The target is an HTH tetR-type domain-containing protein from Secundilactobacillus, and the binder is a nanobody.

Target sequence: MTKRKPTKIPIDARLRTAYLKLLASQRFDQIKVKTLIAEAGVSHGSFYLYYDSVLDVLEDIEDQFLESLAVTKYAPQTVYDASHPTDELLNKLTSITAQMPTFKRLLGPNGDPYFERKMNQFFDEKLTEYFKNAPQQPPLEQQLIQQAVDGARWSLLKWWSQHDDELSTAQLAQFLNQYMKMIVTLTTK

Starting nanobody, with residues numbered sequentially along the chain: QVQLQESGGGLVQAGGSLRLSCAASGSILKVLVMGWYRQAPGKQRELVAHSSRYGLTNYADSVKGRFTISRDNAKNTVYLQMNSLKPEDTAVYYCNAFAVVGRGTYENYWGQGTQVTVSS

The two are predicted to dock like this:
């Protein structure tokens, strides 16, 4: 008899790991409780101590992903810098790199179609603050810039997730920062 | 929905210590990141430290090695142990929480602030 049991992985962590594994072969909205608890080695009662539904497990995975990125964010400022600091963006992309398998799975063919919105909301904080403090601009121009930034960033992040051995985190950060500097100087003056 | 209650500020001599605490309250909240910012008169608010639910931390360079953030997830409470305090640490310290407020929606909450004054 060992003096000490091995450290058990917490039930909620086992459920999240099992969900990501199942997502490789099953659509995010088709994974059933019975399949998930069997994969996780968790009882039916134990599942409902932590979650109300299987989709809540997915949401917790995505929340945890964003939580790790948010730990690297800088303090809010009263004035938006016209360009994203390369260091801030690099830190966020480095956090994504540390979680690349999860990121690839969430972006995969079975992944959550709403994950893009969560990521865009997270990255938009600086640009939103910029527009609050900028000279009065037409709301339509602000919306156009926001959409262009969201679309380009998301497309590049998705492409990068498939080419992360070809393009370094620092190279992507520098490219995105240059794009931001360009797009926020485009006006309809 | 979320309210942040800070405590532990005050006046202390240089080289001394203080411990700040901040408790988040509100029903059925998922608080992802908790931390501390500070603002000295005439200066911009700056990050002091953040902590995730799972032990990921980030510190401002000016406080590394002197300040330690810790968190009690069961109480939604964050602590800042401030050692070797310097007059430059004098500021109002604000608690911050990054939380889920709805499906796919995130929000930052701020406390009212607590004064820390370090006399030389």
């Amino acid at each position: 008899m060992t003096k000490r049991k091995p450290t058990k992985i917490p039930i909620d962590a086992r459920l999240r790991t099992a969900y990501l594994k199942l997502l490789a072969s099953q659509r995010f909205d088709q994974i059933k409780v019975k399949t998930l608890i069997a994969e996780a080695g968790v009882s039916h009662g134990s599942f409902y101590l932590y979650y109300d539904s299987v989709l809540d497990v997915l949401e917790d995975i995505e929340d945890q992903f964003l939580e790790s990125l948010a730990v690297t964010k800088y303090a809010p400022q009263t004035v938006y810098d016209a360009s994203h600091p390369t260091d801030e963006l690099l830190n966020k992309l480095t956090s994504i790199t540390a979680q690349m398998p999860t990121f690839k799975r969430l972006l995969g063919p079975n992944g959550d179609p709403y994950f893009e919105r969560k990521m865009n909301q997270f990255f938009d904080e600086k640009l939103t603050e910029y527009f609050k403090n900028a000279p009065q601009q037409p709301p339509l121009e602000q919306q156009l810039i926001q959409q262009a930034v969201d679309g380009a960033r998301w497309s590049l992040l998705k492409w990068w997730s498939q080419h992360d051995d070809e393009l370094s985190t620092a190279q992507l950060a520098q490219f995105l920062n240059q794009y931001m500097k360009m797009i926020v100087t485009l006006t309809t003056k | 929905q979320v309210q942040l209650q800070e405590s532990g500020g005050g006046l202390v001599q240089a080289g001394g210590s203080l411990r700040l605490s901040c408790a988040a309250s509100g029903s059925i909240l998922k608080v992802l990141v908790m931390g501390w910012y500070r603002q000295a008169p005439g200066k911009q608010r700056e990050l002091v430290a953040h902590s995730s639910r799972y032990g990921l931390t980030n510190y401002a360079d000016s406080v590394k090695g002197r300040f330690t953030i810790s968190r009690d997830n069961a109480k939604n409470t964050v602590y800042l142990q401030m050692n070797s305090l310097k007059p430059e640490d004098t500021a109002v310290y604000y608690c911050n929480a990054f939380a889920v407020v709805g499906r796919g929606t995130y929000e930052n909450y701020w406390g009212q602030g607590t004064q820390v004054t370090v006399s030389s």

Every structure and binding effect described here was computed from structure-based predictions; none was measured.

**Trial 1: N58L**

The N58L mutant was predicted to bind the target more avidly than the parent sequence, here the starting nanobody. Asn58 sits in CDR2, where it made only marginal contact with the target's Val71, Thr72 and Lys73. Leu58 packed against Val71, Thr72 and Tyr74 instead. Nearby, the binder's His50 gained a hydrogen bond to the backbone of Val71, while Tyr54 lost its packing on Glu67. A greasy side chain probably suits the neighborhood of Val71 and Tyr74 better than a polar amide. N58L was carried forward.

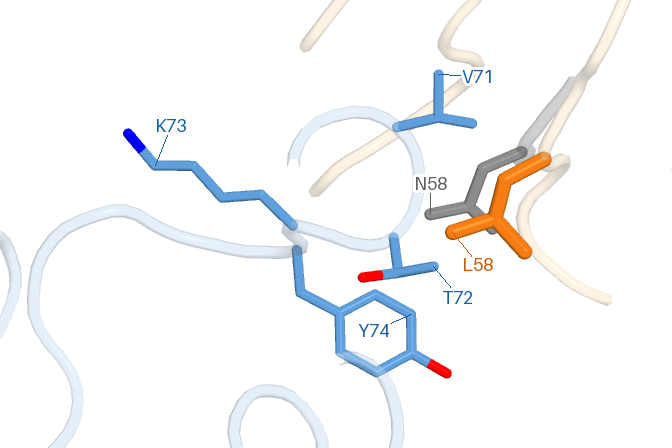
Close-up of N58L, with the old side chain in gray, the new one in orange and target residues Val71, Thr72, Lys73 and Tyr74 in blue. In every panel, a dashed line is a polar contact in that particular model; some don't hold up in repeat predictions, and the text doesn't count them.

**Trial 2: Y106E**

By prediction, Y106E appeared to compromise binding severely. In the parent sequence, Tyr106 in CDR3 hydrogen-bonded to the target's Asp63 and packed on Leu66. The model could not place Glu106 with confidence, so its new contacts are unknown. A plausible reason for the drop is charge: glutamate brings a second negative group towards Asp63 and gives up the aromatic ring. The parent sequence stayed as it was, with Tyr106.

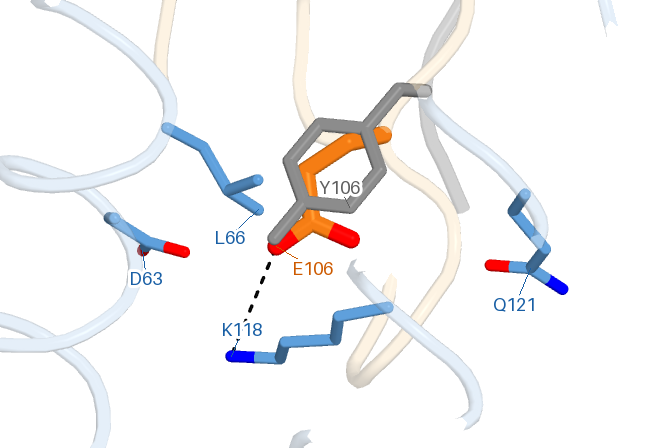
Close-up of Y106E, drawn with target residues Asp63, Leu66, Lys118 and Gln121.

**Trial 3: L58M**

Assessed L58M; the binder was predicted to outperform the parent sequence. This substitution returned to the CDR2 position changed in the first trial, swapping one hydrophobic side chain for another. Leu58 had packed on the target's Val71, Thr72 and Tyr74, and Met58 packed on the same three residues. The contacts therefore don't explain the gain. What they do show is that methionine kept the hydrophobic character of the site. Met58 replaced Leu58 in the parent sequence.

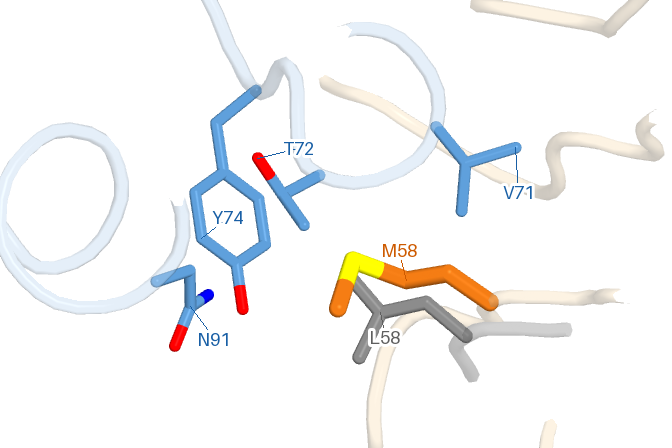
Close-up of L58M, drawn with target residues Val71, Thr72, Tyr74 and Asn91.

**Trial 4: N108R**

Outcome of N108R: a predicted stabilization of the complex with the target. Asn108, in CDR3, had hydrogen-bonded to the target's Lys73 and Glu125. Arg108 gave up the Lys73 contact, packed on Tyr74 and Glu125, and formed a salt bridge with Glu125. Around it, Leu47 and Met58 of the binder picked up packing on Lys73, though Met58 let go of Val71 and Tyr74. Pairing a positive charge with Glu125 probably helped. Arg108 joined the parent sequence.

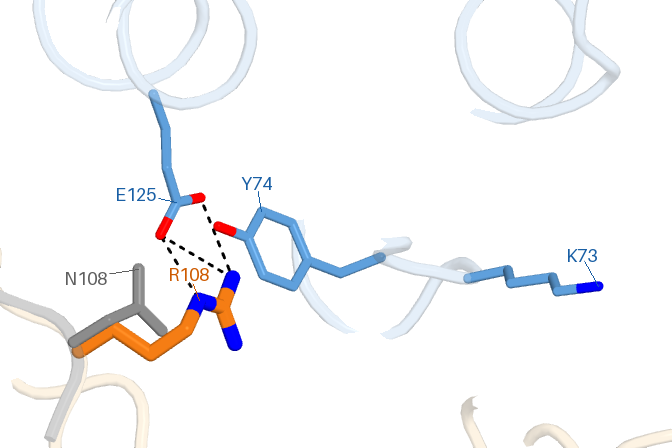
Close-up of N108R, drawn with target residues Lys73, Tyr74 and Glu125.

**Trial 5: S51F**

S51F yielded a binder that, compared to the parent sequence, was predicted to grip the target less firmly. Ser51 is a small CDR2 residue that was only just within reach of the target's Val71. Phe51, despite its size, settled into no lasting contact. Its neighbors rearranged: Ser52 gained a hydrogen bond to Glu67 and Tyr54 one to Asp60, but His50 lost its bond to the backbone of Thr72, Arg53 its packing on Glu67, and Met58 its packing on Lys73. The bulky ring may simply have disturbed these neighbors. Ser51 was kept.

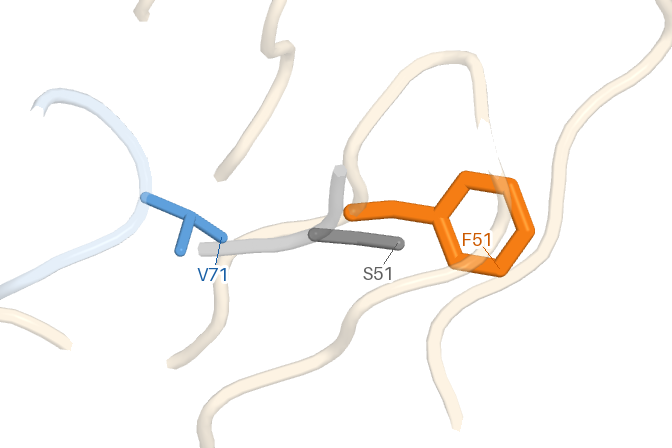
Close-up of S51F, drawn with target residue Val71.

**Trial 6: L32S**

The L32S variant was predicted to lose a great deal of affinity for the target. Leu32, in CDR1, had packed against the target's Glu67. The position of Ser32 could not be modelled with confidence, so no replacement contact can be described. Serine is smaller and more polar, and it probably could not supply the hydrophobic bulk that leucine had provided. The parent sequence kept Leu32.

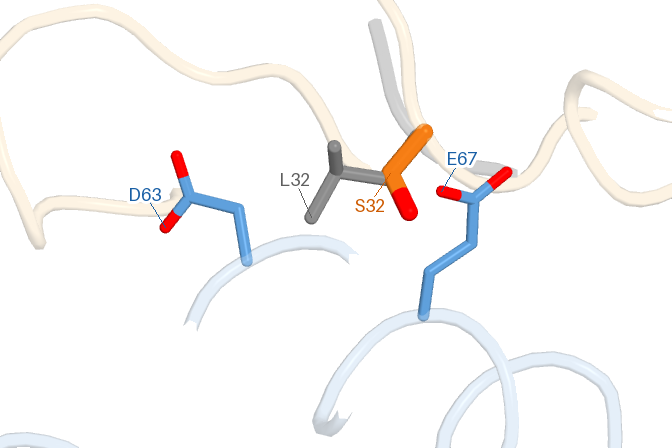
Close-up of L32S, with the variant laid onto the earlier design's pose and target residues Asp63 and Glu67 drawn.

**Trial 7: F98H**

The F98H mutant was predicted to bind the target far less avidly than the parent sequence. Phe98, in CDR3, packed on the target's Ala70 and Phe122; His98 kept Ala70 but lost Phe122. Tyr37 also lost both its packing on Tyr74 and its hydrogen bond to that residue's backbone. Small gains elsewhere, such as a Tyr54 hydrogen bond to Asp60, did not make up for this. Histidine is aromatic but more polar than phenylalanine, which probably suits a site beside Phe122 less well. Phe98 remained.

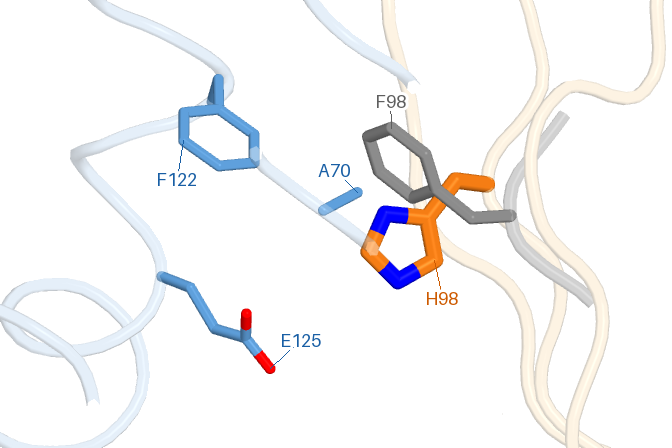
Close-up of F98H, drawn with target residues Ala70, Phe122 and Glu125.

**Trial 8: L56I**

By prediction, L56I appeared to be neutral. Leu56, in CDR2, had packed on the target's Ser68 and Val71. Ile56 dropped Ser68 but held on to Val71. The two side chains are equally hydrophobic in character and alike in size, which probably explains why so little changed. The substitution was not carried forward, so Leu56 stayed.

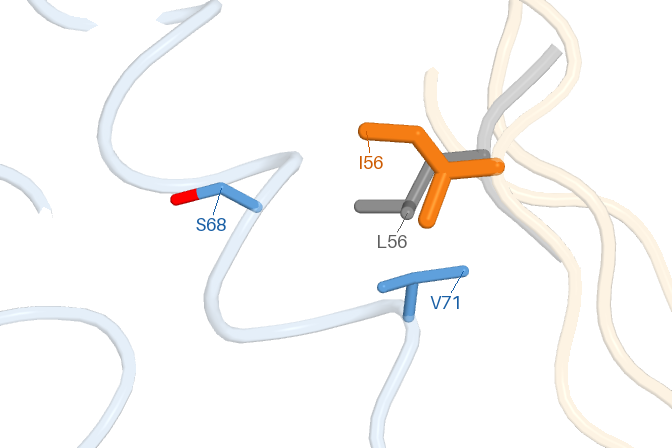
Close-up of L56I, drawn with target residues Ser68 and Val71.

**Trial 9: Y54Q**

Assessed Y54Q; the binder was predicted to perform about like the parent sequence. Tyr54, in CDR2, had packed on the target's Gln64. Gln54 did so too, and added packing on Glu67, side-chain hydrogen bonds to Glu67 and to the backbone of Gln64, and a hydrogen bond from its own backbone to Glu67. Against that, Arg53 lost packing on Glu67 and Met58 lost packing on Lys73. The new polar contacts perhaps only offset the loss of the aromatic ring and those neighboring contacts. Tyr54 was retained.

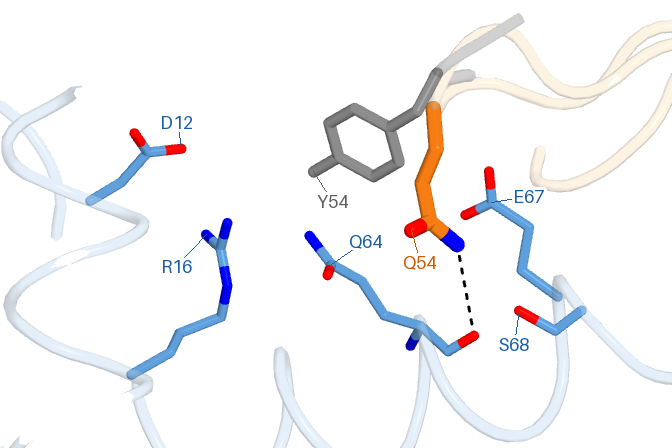
Close-up of Y54Q, drawn with target residues Asp12, Arg16, Gln64, Glu67 and Ser68.

**Trial 10: R103D**

Outcome of R103D: a large predicted destabilization of the complex with the target. Arg103, in CDR3, had packed on the target's Glu59 and formed a salt bridge with it. Asp103 made no lasting contact. Elsewhere, Lys30 lost its salt bridge with Asp60, and the backbone of Tyr106 lost a hydrogen bond to Gln121. Reversing the charge removed the attraction to Glu59, which is the likeliest reason for the drop. Arg103 stayed in the parent sequence.

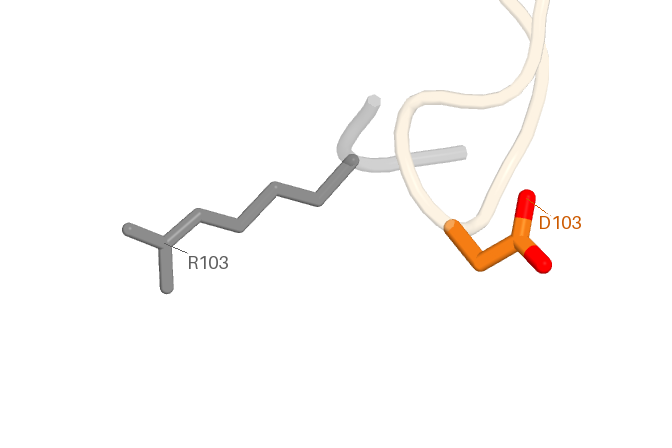
Close-up of R103D, with the old binder laid onto the new pose and no target residue close enough to be drawn.

**Trial 11: R108W**

R108W yielded a binder that, compared to the parent sequence, was predicted to grip the target more firmly. Arg108 had packed on Tyr74 and Glu125 and paired with Glu125 in a salt bridge. Trp108 gave up that salt bridge, kept packing on Glu125, added packing on Phe122, and hydrogen-bonded to the backbones of Gln121 and Phe122. The whole binder shifted: Lys30 traded its salt bridge with Asp60 for one with Glu59, and Tyr37 moved from the backbone of Tyr74 to Glu125. Aromatic contact with Phe122 probably contributed, though the shift makes it hard to isolate. Trp108 entered the parent sequence.

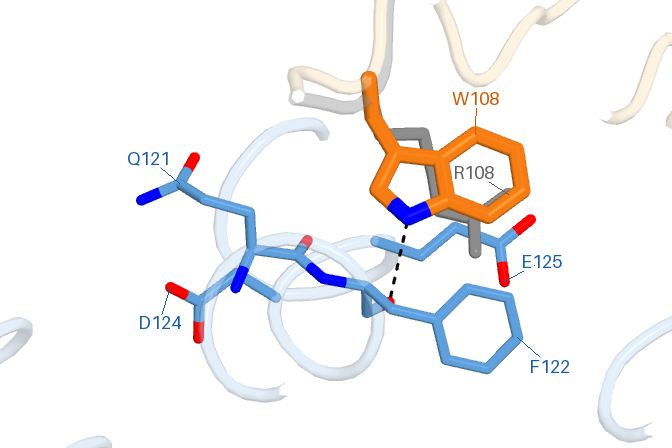
Close-up of R108W, with the old binder laid onto the new pose and target residues Gln121, Phe122, Asp124 and Glu125 drawn.

**Trial 12: S52E**

The S52E variant was predicted to keep roughly the affinity of the parent sequence. Ser52, in CDR2, packed on the target's Glu67 and Val71. Glu52 did the same, but with its negative charge close to Glu67. Thr57 gained backbone hydrogen bonds to Thr72, while Asp61 lost its salt bridge with Lys73. Perhaps these gains and losses balanced out. Ser52 was kept.

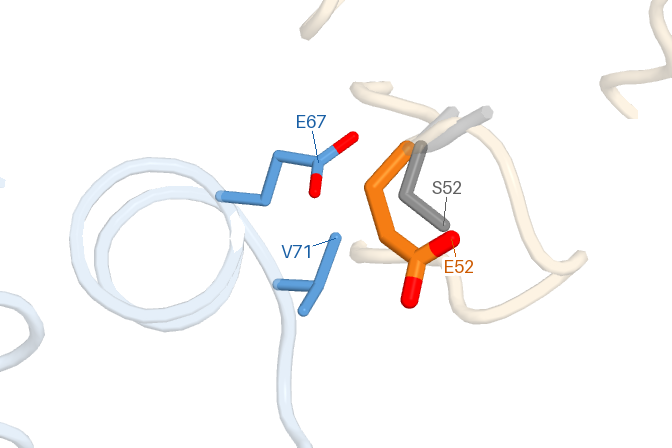
Close-up of S52E, drawn with target residues Glu67 and Val71.

**Trial 13: L32H**

The L32H mutant was predicted to bind the target far less avidly than the parent sequence. Leu32 had packed on the target's Asp63 and Glu67. His32 packed on Glu59, Asp63 and Lys118 and hydrogen-bonded to Asp63, so it actually touched more residues. However, the binder shifted, and His50 lost its hydrogen bond to the backbone of Ala70. As with serine, the likely problem is a polar side chain where a hydrophobic one had been. Leu32 stayed.

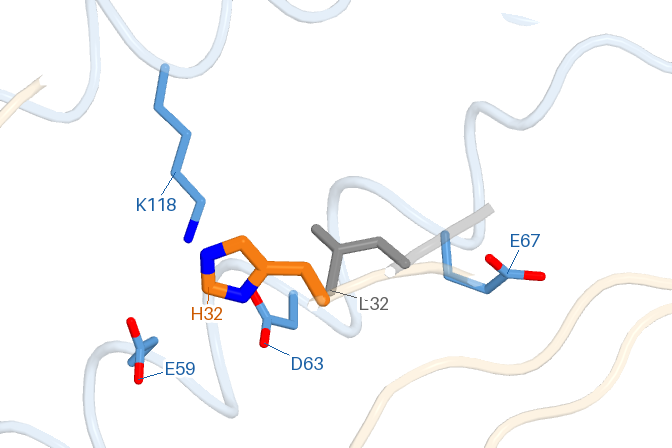
Close-up of L32H, drawn with target residues Glu59, Asp63, Glu67 and Lys118.

**Trial 14: F98Q**

By prediction, F98Q appeared to compromise binding severely. Phe98 now packed on the target's Gln121 and Phe122; Gln98 only grazed Glu67 and Ala70. The binder shifted, and Tyr37 lost its hydrogen bond to Glu125 and its packing there. Glutamine is polar and has no ring, so it was probably a poor partner for Phe122. Phe98 was retained.

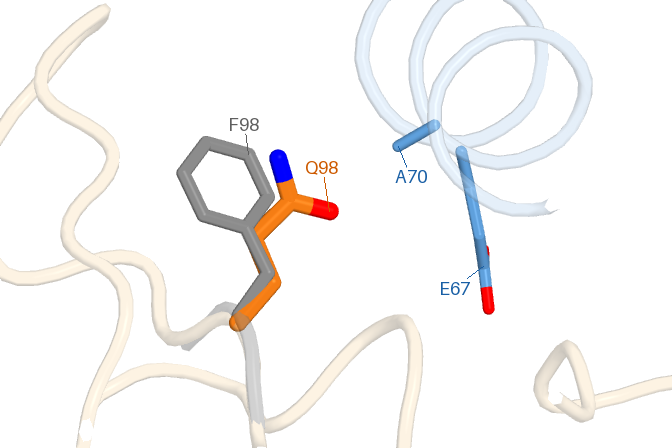
Close-up of F98Q, with the old binder laid onto the new pose and target residues Glu67 and Ala70 drawn.

**Trial 15: Y59V**

Assessed Y59V; the binder was predicted to perform about like the parent sequence. Tyr59, in CDR2, was at the margin of the interface, close only to the target's Lys73, and Val59 was no more engaged. Tyr37 lost its packing on Lys126. A side chain with so little contact probably had little to lose. Tyr59 stayed.

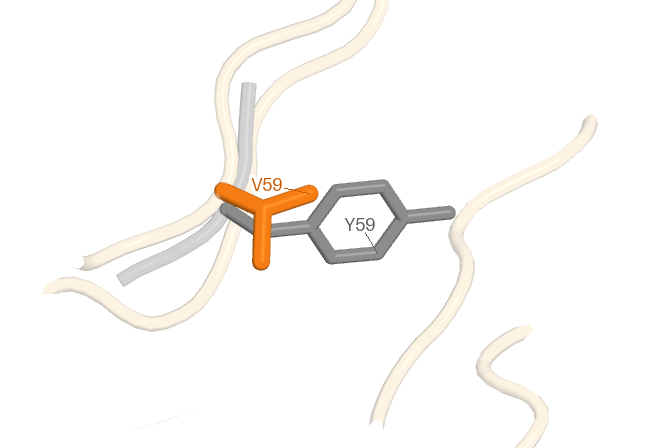
Close-up of Y59V, with no target residue close enough to be drawn.

**Trial 16: F98L**

Outcome of F98L: a plain predicted destabilization of the complex with the target. Leu98 still packed on Phe122 but lost Gln121. The binder shifted again, and Tyr37 exchanged its contacts with Glu125 for packing on Tyr74. Leucine is hydrophobic but not aromatic, which may be why it was expected to fall short of phenylalanine. Phe98 remained.

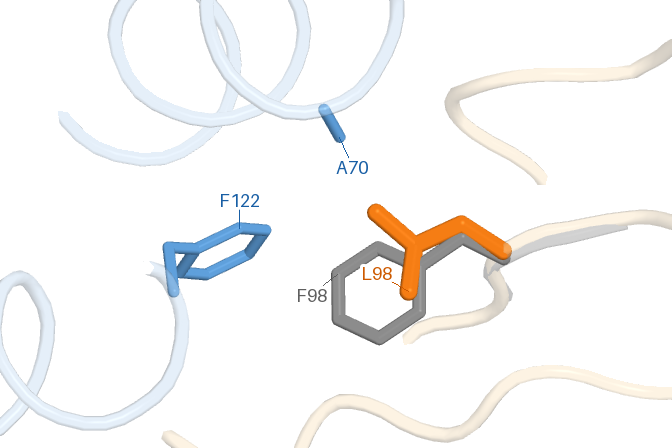
Close-up of F98L, with the old binder laid onto the new pose and target residues Ala70 and Phe122 drawn.

**Trial 17: W108D**

W108D yielded a binder that, compared to the parent sequence, was predicted to grip the target far less firmly. Trp108's packing on Phe122 and Glu125 and its hydrogen bonds to the backbones of Gln121 and Phe122 all disappeared. Asp108 formed a salt bridge with Lys73 but sat close to Glu125, a like charge that probably counted against it. The binder shifted as well, and Tyr37 lost its contacts with Glu125. Trp108 was kept.

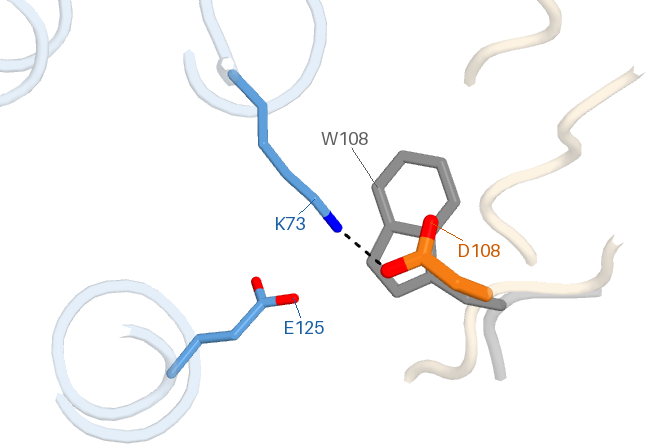
Close-up of W108D, with the old binder laid onto the new pose and target residues Lys73 and Glu125 drawn.

**Where it ended up**

The overall best was the starting nanobody with N58M/N108W, predicted to bind far better than the start.

Final nanobody: QVQLQESGGGLVQAGGSLRLSCAASGSILKVLVMGWYRQAPGKQRELVAHSSRYGLTMYADSVKGRFTISRDNAKNTVYLQMNSLKPEDTAVYYCNAFAVVGRGTYEWYWGQGTQVTVSS

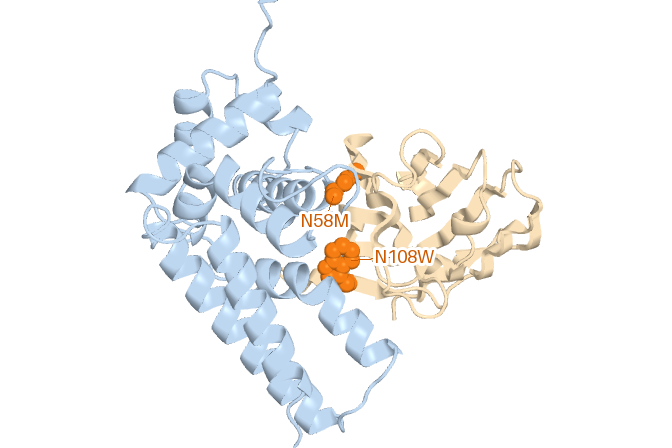
The whole final complex, with the target in pale blue, the binder in pale orange and the side chains that differ from the start as orange spheres.

**What this target wants from a binder**

The predictions favored a hydrophobic side chain at position 58, near Val71: leucine improved on asparagine, and methionine on leucine. At 108, beside Phe122 and Glu125, they favored tryptophan, then arginine, then asparagine, with aspartate far behind tryptophan.

Two other positions looked demanding. Position 98 favored phenylalanine: leucine cost less than histidine or glutamine, which suggests that both hydrophobic and aromatic character matter near Phe122. Position 32 favored leucine over serine or histidine, even though histidine made more contacts.

Arg103 and Tyr106 also looked worth keeping, but each was tested only against an acid. The Arg103 lesson carries some doubt, because in the final model it packed on Tyr114 rather than pairing with Glu59.

Acids were costly at 103, 106 and 108, on a target face rich in Asp and Glu. That isn't a blanket ban, since glutamate at 52 was about neutral. Positions 54, 56 and 59 tolerated the single substitution tried at each, while phenylalanine at 51 is best avoided.